# Editing a minibinder against a MarR family regulator

The target is a MarR family transcriptional regulator from an unclassified Pseudonocardia.

Target sequence: MEAVDARAEEFLALMRAVGALHRSLHDVGDAVAASANQSRARSTCLQQIAGGPRTVADIGERLGLARQGVQRVADLLVADGLATYTDNPRHRRAKLLMLTAAGERALATMDAAHRRWVADTAPELVPLRLPELTDHLDAVRHAVDAARRPDSRSAERS

Starting binder sequence: SGEELLEAAEEAMEKNDSEAIEEILEKIADMFDGDEDIEDTLDALRFFYEYDPDEFREYLREVLE

Predicted starting complex, target first:
Amino acid sequence: MEAVDARAEEFLALMRAVGALHRSLHDVGDAVAASANQSRARSTCLQQIAGGPRTVADIGERLGLARQGVQRVADLLVADGLATYTDNPRHRRAKLLMLTAAGERALATMDAAHRRWVADTAPELVPLRLPELTDHLDAVRHAVDAARRPDSRSAERS
Amino acid sequence: SGEELLEAAEEAMEKNDSEAIEEILEKIADMFDGDEDIEDTLDALRFFYEYDPDEFREYLREVLE
């Protein structure tokens, strides 16, 4: 009983800490995106095509978002001249979203802002051993996801 | 009523009241019960609420129109 209560308190503390951290990091992400006059949503979509053209469907799968929302962001990026649709040699109907030169400059601006923020903050972060923290957070996420599906061997979502 | 939900959403955004936003989204889910795309639409609305509030307003208006 006492051990279960302690575990319950530990998990609640983790949930609160993750929520607070998410809000703090969201503000950093907003500031980085704002360095290139982008919303966080637009910045996130631009980052998905930094390595090369992708379909809206592929971007959605990588972000865990429905095609409808990603399509809307992609259309806004095209309207602003940061991306363009181009023919997809593998699929006649599924266009590729591709960076323009302006889109590449926006990403470079945001990358510079991110690197500056890290450089200003890095001495405070080194003792926290971020790669190990990331591994632990991933492990918690996997455990939570498994509990949502009582069949522990089933990952029915693609 | 879609106009009432839009007004409620604007008030909730001004107050940063994310619980009110989720209540509004659940009412929208009920309004469109049986629509195969409603869960994807709600997913997009949640994403915009967090990452692009201006686009959240525009998309919500389109959904409720």
């Amino acid at each position: 009983m006492e051990a279960v209560d302690a575990r319950a308190e530990e998990f609640l503390a983790l949930m609160r800490a993750v929520g607070a951290l998410h809000r703090s990091l969201h503000d950093v992400g907003d500031a980085v995106a704002a360095s290139a006059n982008q919303s966080r949503a637009r910045s996130t979509c631009l980052q998905q095509i930094a390595g090369g053209p992708r379909t809206v469907a592929d971007i959605g799968e990588r972000l865990g978002l429905a095609r409808q929302g990603v399509q809307r962001v992609a259309d806004l990026l095209v309207a602003d001249g940061l991306a363009t649709y181009t023919d997809n040699p593998r699929h006649r109907r599924a266009k590729l979203l591709m960076l323009t030169a302006a889109g590449e400059r926006a990403l470079a601006t945001m990358d510079a802002a991110h690197r500056r923020w890290v450089a200003d903050t890095a001495p405070e972060l080194v003792p926290l051993r971020l790669p190990e923290l990331t591994d632990h957070l991933d492990a918690v996420r996997h455990a939570v996801d498994a509990a949502r599906r009582p069949d522990s061997r089933s990952a029915e979502r693609s | 009523s879609g106009e009432e939900l839009l007004e409620a959403a604007e008030e909730a955004m001004e107050k940063n009241d994310s619980e009110a936003i989720e209540e509004i989204l659940e009412k929208i889910a009920d309004m469109f019960d049986g629509d195969e795309d409603i869960e994807d639409t709600l997913d997009a609305l949640r994403f915009f609420y967090e990452y692009d509030p201006d686009e959240f307003r525009e998309y919500l208006r389109e959904v409720l129109e």

All structures and outcomes here are computed predictions of the binding interface, not measurements.

## Asp52Glu

The template, meaning the best design so far, is at first the starting binder. How does Asp52Glu affect its affinity for the target?

Predicted affinity falls sharply. Asp52, in a binder loop, rests against the target's Ser39, hydrogen bonds to it and forms a salt bridge with the target's Arg42. With glutamate, the candidate cannot be placed reliably on the target. The charge is unchanged, so the extra methylene probably carries the carboxylate past the spot where it can serve both partners.

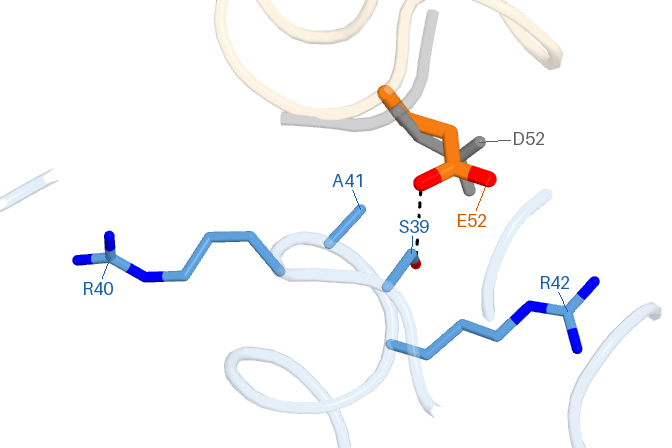
Asp52Glu, with the old side chain in gray, the new one in orange, and target residues Ser39, Arg40, Ala41 and Arg42 in blue. Dashes in these pictures mark polar contacts in a single prediction; the description keeps to bonds found in a majority of the models.

## Glu62Met

If we introduce Glu62Met, should we expect the binder to improve?

No, expect a decline. Glu62, on the binder's fourth helix, makes a salt bridge with the target's Arg72, and the methionine candidate has no dependable bound structure. Methionine offers similar reach without the charge, which suggests that the ion pair is what counts here.

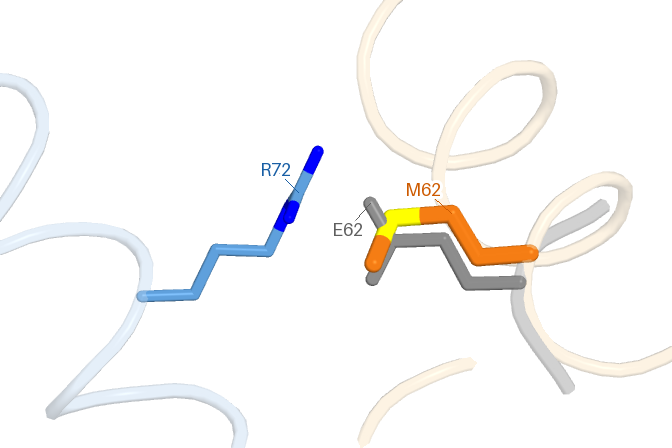
Glu62Met beside the target's Arg72.

## Tyr51Phe

Does Tyr51Phe favour or disfavour binding to the target?

It is predicted to do neither, and the template stays. On the binder's third helix, either ring lies against the target's His26, Arg40 and Ala41, while the main chain hydrogen bonds to the backbone of Arg40 and Ala41. The tyrosine hydroxyl appears dispensable.

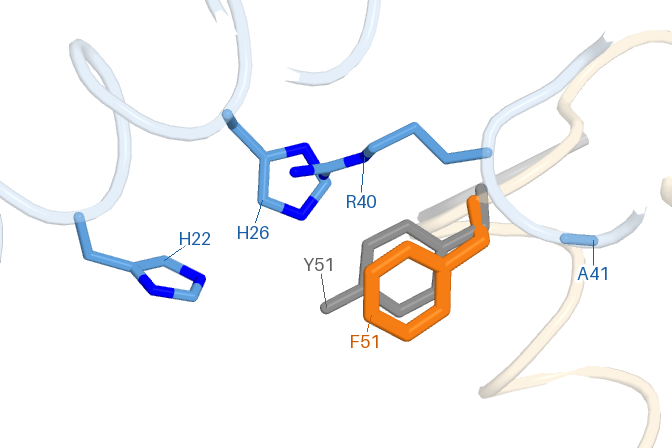
Tyr51Phe with target residues His22, His26, Arg40 and Ala41.

## Asp43Leu

A colleague asks whether the Asp43Leu candidate binds more or less strongly than the template. What is your opinion?

Less strongly, according to the prediction. Asp43, on the binder's third helix, hydrogen bonds to the backbone of Ala66 in a target loop. Leucine leaves the binding arrangement uncertain. Its side chain branches much as aspartate does but cannot accept a hydrogen bond, a likely reason for the loss.

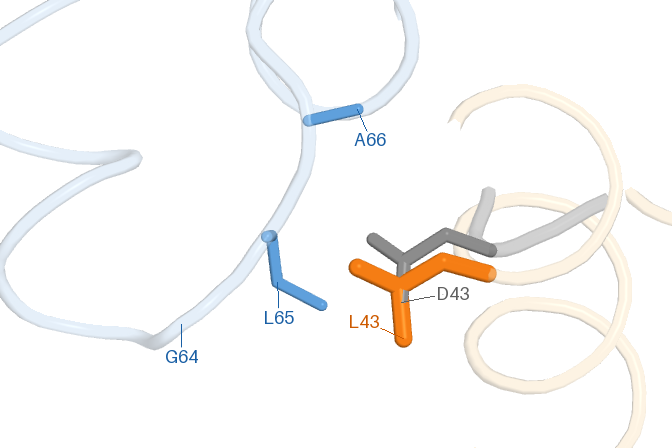
Asp43Leu next to the target's Gly64, Leu65 and Ala66.

## Glu55Arg

Would you classify binding after Glu55Arg as increased, decreased or unchanged?

Greatly decreased, as modelled. Glu55, on the binder's fourth helix, touches the target's Arg72 and Leu76 and forms a salt bridge with that arginine. No convincing complex emerges after the edit. Losing the salt bridge may be explanation enough, though a positive charge facing Arg72 could add repulsion.

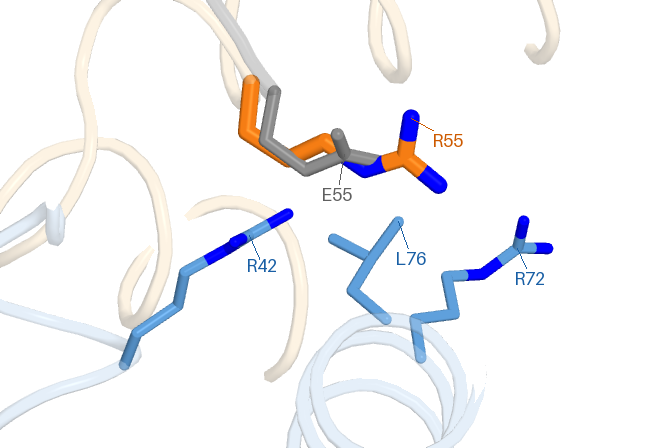
Glu55Arg among target residues Arg42, Arg72 and Leu76.

## Phe48Ile

What effect does Phe48Ile have on affinity?

Computed affinity drops steeply. From the binder's third helix, Phe48 lies across the target's Ala41, Gly69, Arg72 and Val73. The isoleucine candidate finds no well-defined position. Glycine leaves an open patch on a helix that a flat ring can cover, and the shorter, beta-branched isoleucine probably fits it poorly.

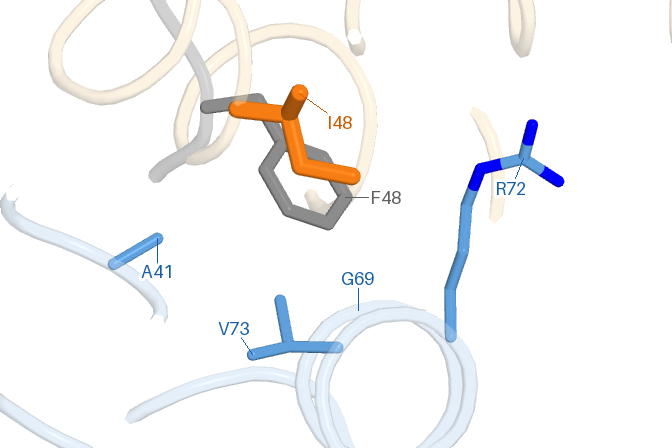
Phe48Ile with the target's Ala41, Gly69, Arg72 and Val73.

## Glu58Asp

Should we expect a better binder from Glu58Asp?

No, expect no meaningful change, so the edit is not kept. Glu58, on the binder's fourth helix, only grazes the target's Arg72, and aspartate does the same. With the charge preserved and no close contact to disturb, the length of the acid seems unimportant.

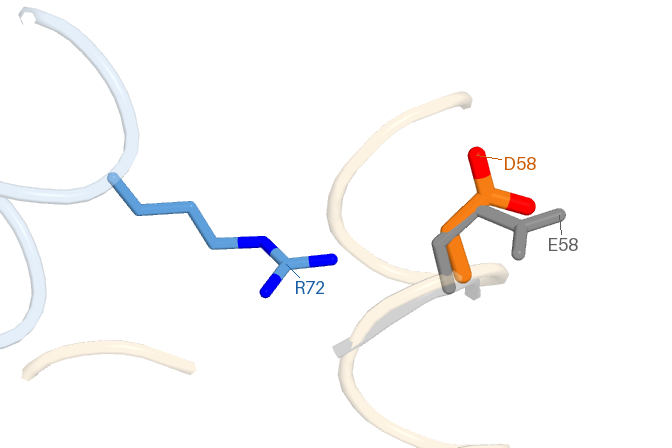
Glu58Asp near the target's Arg72.

## Glu58Phe

Does Glu58Phe work for or against binding?

It is predicted to work against it. The binder's Glu58 makes only glancing contact with the target's Arg72, yet with phenylalanine the bound arrangement becomes doubtful. The contacts alone do not explain this. Since aspartate is tolerated, a negative charge near Arg72 may help, or a bulky ring may be awkward here.

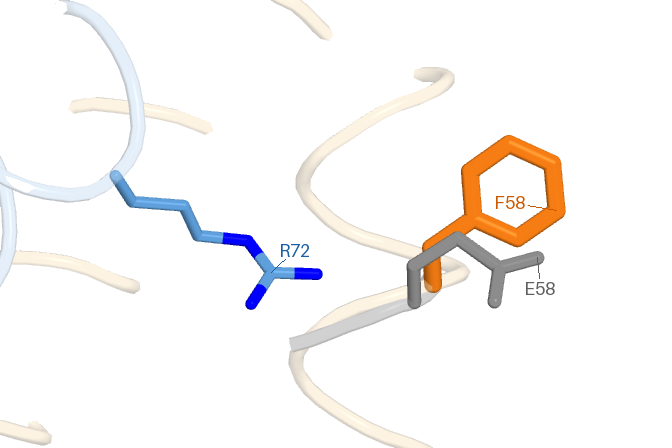
Glu58Phe near the target's Arg72.

## Glu55Ser

Your colleague wants to know how the Glu55Ser candidate compares with the template. What would you say?

It is expected to bind far more weakly. Serine is neutral and probably too short to replace the binder's Glu55 against the target's Arg72 and Leu76, and no reliable placement is found. Serine brings no repelling charge, so this result and Glu55Arg together suggest that the glutamate's own salt bridge and packing are needed.

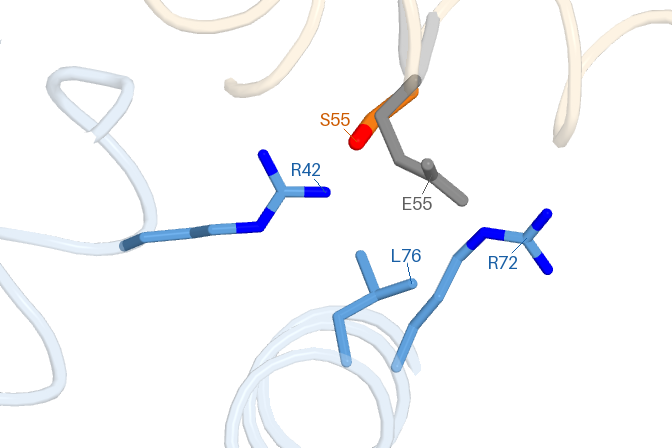
Glu55Ser laid onto the template's pose, with target residues Arg42, Arg72 and Leu76.

## Phe47Trp

Is binding increased, decreased or unchanged by Phe47Trp?

Greatly increased in the prediction, and this candidate becomes the template. Phe47, on the binder's third helix, touches the target's Ala41 and Leu65. Tryptophan keeps those contacts and extends to Gly69, Val70 and Val73 on a target helix. The larger indole apparently fills a hydrophobic pocket that the phenyl ring only partly occupies, burying more nonpolar surface.

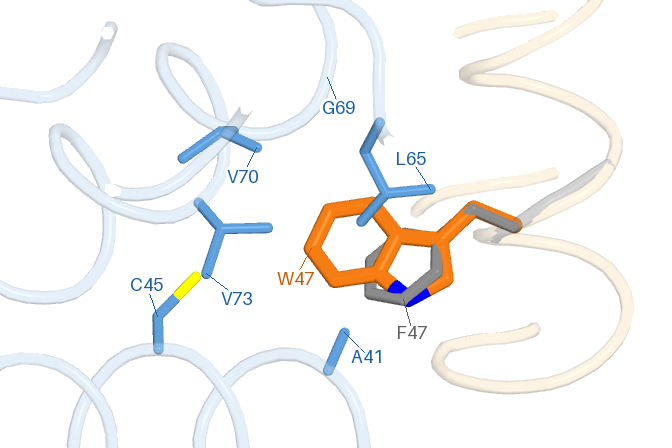
Phe47Trp among the target's Ala41, Cys45, Leu65, Gly69, Val70 and Val73.

## Tyr59Glu

With Trp47 now in the template, how does Tyr59Glu affect affinity?

Predicted affinity decreases by a wide margin. Tyr59, on the binder's fourth helix, leans against the target's Arg72. Glutamate might in principle pair with that arginine, but the candidate yields no trustworthy complex. The binder already offers acids at positions 55 and 62, so an aromatic face is plausibly worth more than another negative charge.

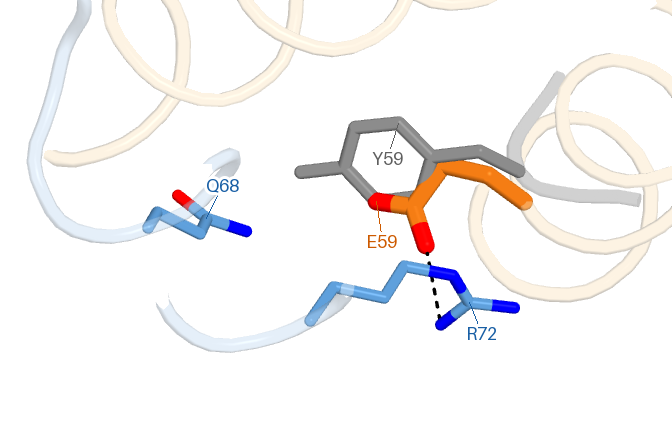
Tyr59Glu beside the target's Gln68 and Arg72.

## Glu4Ala

If we make Glu4Ala, is the binder likely to improve?

No, expect about the same binding, and the template is retained. Position 4 sits on the binder's first helix, where neither glutamate nor alanine keeps any consistent contact with the target. There is presumably little at the interface for this edit to alter.

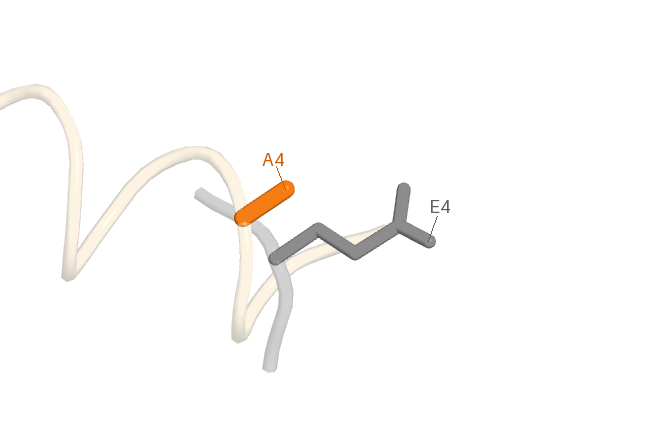
Glu4Ala, with no target residue close enough to be drawn.

## Asp40Leu

Is Asp40Leu favourable or unfavourable for binding?

Strongly unfavourable, as computed. Asp40, on the binder's third helix, sits against the target's Ala66 and Gln68, whereas leucine touches only Ala66. Neighbouring binder residues suffer too: Thr41 loses its hydrogen bond to Gln68, and Asp43 loses both its packing against Ala66 and its hydrogen bond to that residue's backbone. The bulkier, nonpolar side chain seems to unsettle this whole polar patch.

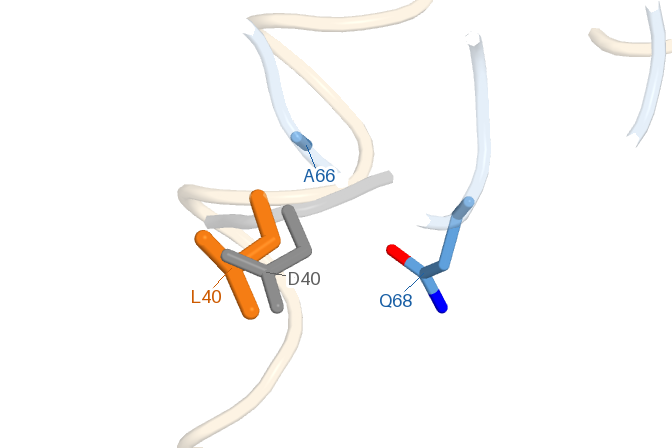
Asp40Leu with the target's Ala66 and Gln68.

## Phe48Asn

A colleague wonders whether the Phe48Asn candidate binds better or worse than the template. What is your view?

Far worse, in the prediction. In the template, the binder's Phe48 covers the target's Gly69, Arg72 and Val73, and with asparagine no clear binding mode remains. A small polar side chain and the hydrophobic isoleucine have both fared badly here, which points to the ring's size and flatness as well as its nonpolar character.

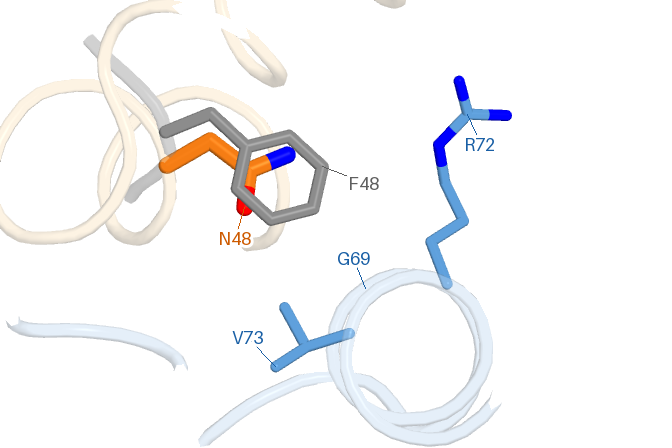
Phe48Asn facing target residues Gly69, Arg72 and Val73.

## Tyr51Ala

How would you classify binding with Tyr51Ala: increased, decreased or unchanged?

Increased, as modelled, so Ala51 joins Trp47 in the template. Like tyrosine, alanine nestles against the target's Arg40 and Ala41 and makes backbone-to-backbone hydrogen bonds with them. The binder's Glu50 also gains a backbone hydrogen bond to Arg40. Removing only the hydroxyl makes no clear difference, so it may be the removal of the ring that lets this end of the third helix settle against the target.

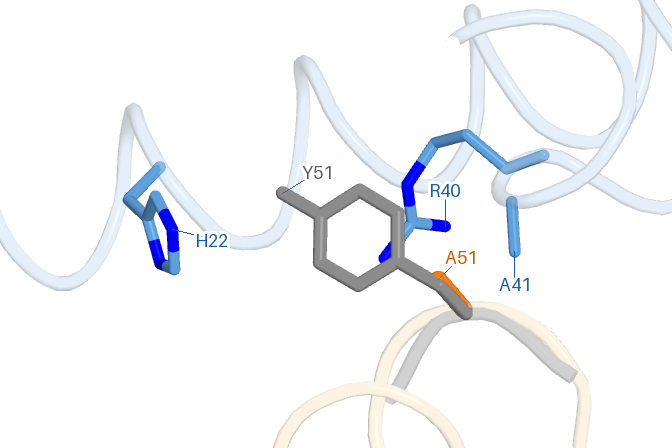
Tyr51Ala with the target's His22, Arg40 and Ala41.

## Asp43Lys

What does Asp43Lys do to the affinity of the new template?

Expected affinity falls a long way. The binder's Asp43 now contacts the target's Leu65 and Ala66 and hydrogen bonds to the Ala66 backbone. The lysine candidate cannot be positioned with any certainty. Like leucine, a charged lysine cannot accept a hydrogen bond through its side chain, supporting the idea that this target loop needs a short acceptor.

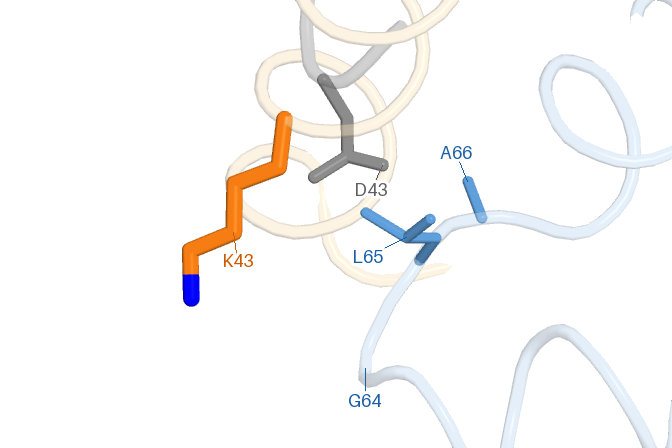
Asp43Lys next to target residues Gly64, Leu65 and Ala66.

## Trp47Met

Would introducing Trp47Met be expected to improve the binder?

No, expect a large decline. The binder's Trp47 spans the target's Ala41, Cys45, Leu65, Gly69, Val70 and Val73, of which methionine reaches only Leu65 and Gly69. The binder's Asp40 and Asp43 also lose their hold on the target's Ala66, including the hydrogen bond from Asp43. Methionine and phenylalanine are both hydrophobic, so tryptophan's advantage probably lies in its broad, rigid shape.

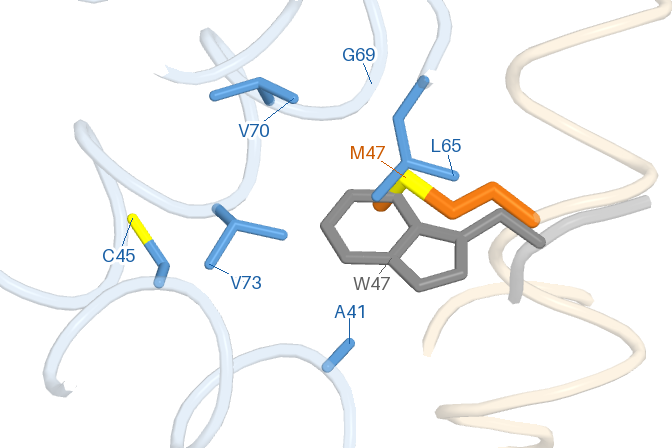
Trp47Met among the target's Ala41, Cys45, Leu65, Gly69, Val70 and Val73.

## Glu50Gln

Does Glu50Gln help or hinder binding?

Neither, by prediction, and the template keeps glutamate. Glu50, on the binder's third helix, engages the target's Arg40 through a backbone hydrogen bond, which glutamine preserves. That bond does not appear to depend on the side chain's charge.

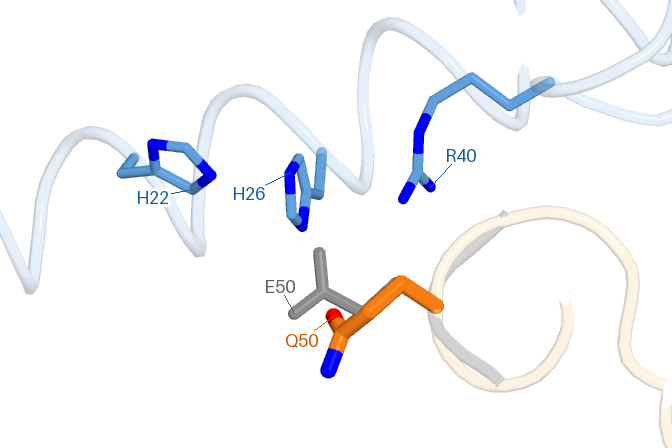
Glu50Gln with target residues His22, His26 and Arg40.

## The resulting design

The best design overall is Phe47Trp/Tyr51Ala, which is predicted to bind far better than the starting binder and has a confidently modelled interface.

Final binder sequence: SGEELLEAAEEAMEKNDSEAIEEILEKIADMFDGDEDIEDTLDALRWFYEADPDEFREYLREVLE

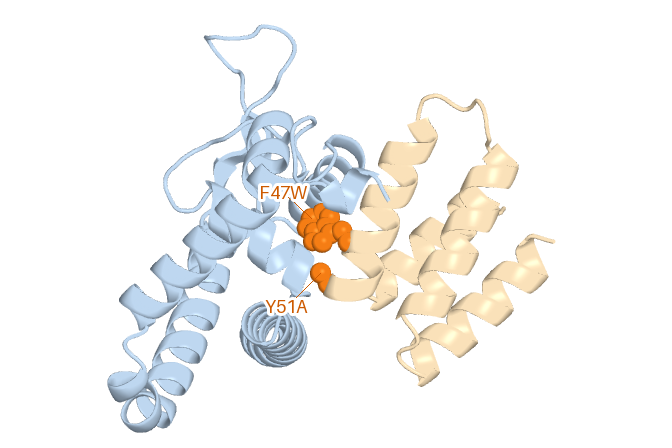
The whole final complex, with the target in pale blue, the binder in pale orange and the side chains changed by Phe47Trp/Tyr51Ala as orange spheres.

## What this target wants from a binder

The predictions favour an aromatic centre on the binder's third helix. Tryptophan at 47 fills the pocket around the target's Leu65, Val70 and Val73, while phenylalanine at 48 lies over the target's Gly69, Arg72 and Val73. The smaller side chains tried at either position fare much worse, even when hydrophobic. At binder position 51, where the hydrogen bonds come from the backbone, alanine is preferred to a ring.

Around that centre, they favour short polar side chains. The binder's Asp40, Thr41 and Asp43 meet the target's Ala66 and Gln68, although Thr41 itself is untested, and the binder's Asp52 meets the target's Ser39 and Arg42. On the fourth helix, the preference is for acids at 55 and 62 and tyrosine at 59, all gathered around the target's Arg72.

The predictions argue against leucine at binder positions 40 and 43, a positive charge at 43 or 55, a longer acid at 52, phenylalanine at 58, and giving up either the salt bridges or the tyrosine at Arg72. Glu4Ala, Glu50Gln and Glu58Asp are tolerated but bring no predicted gain.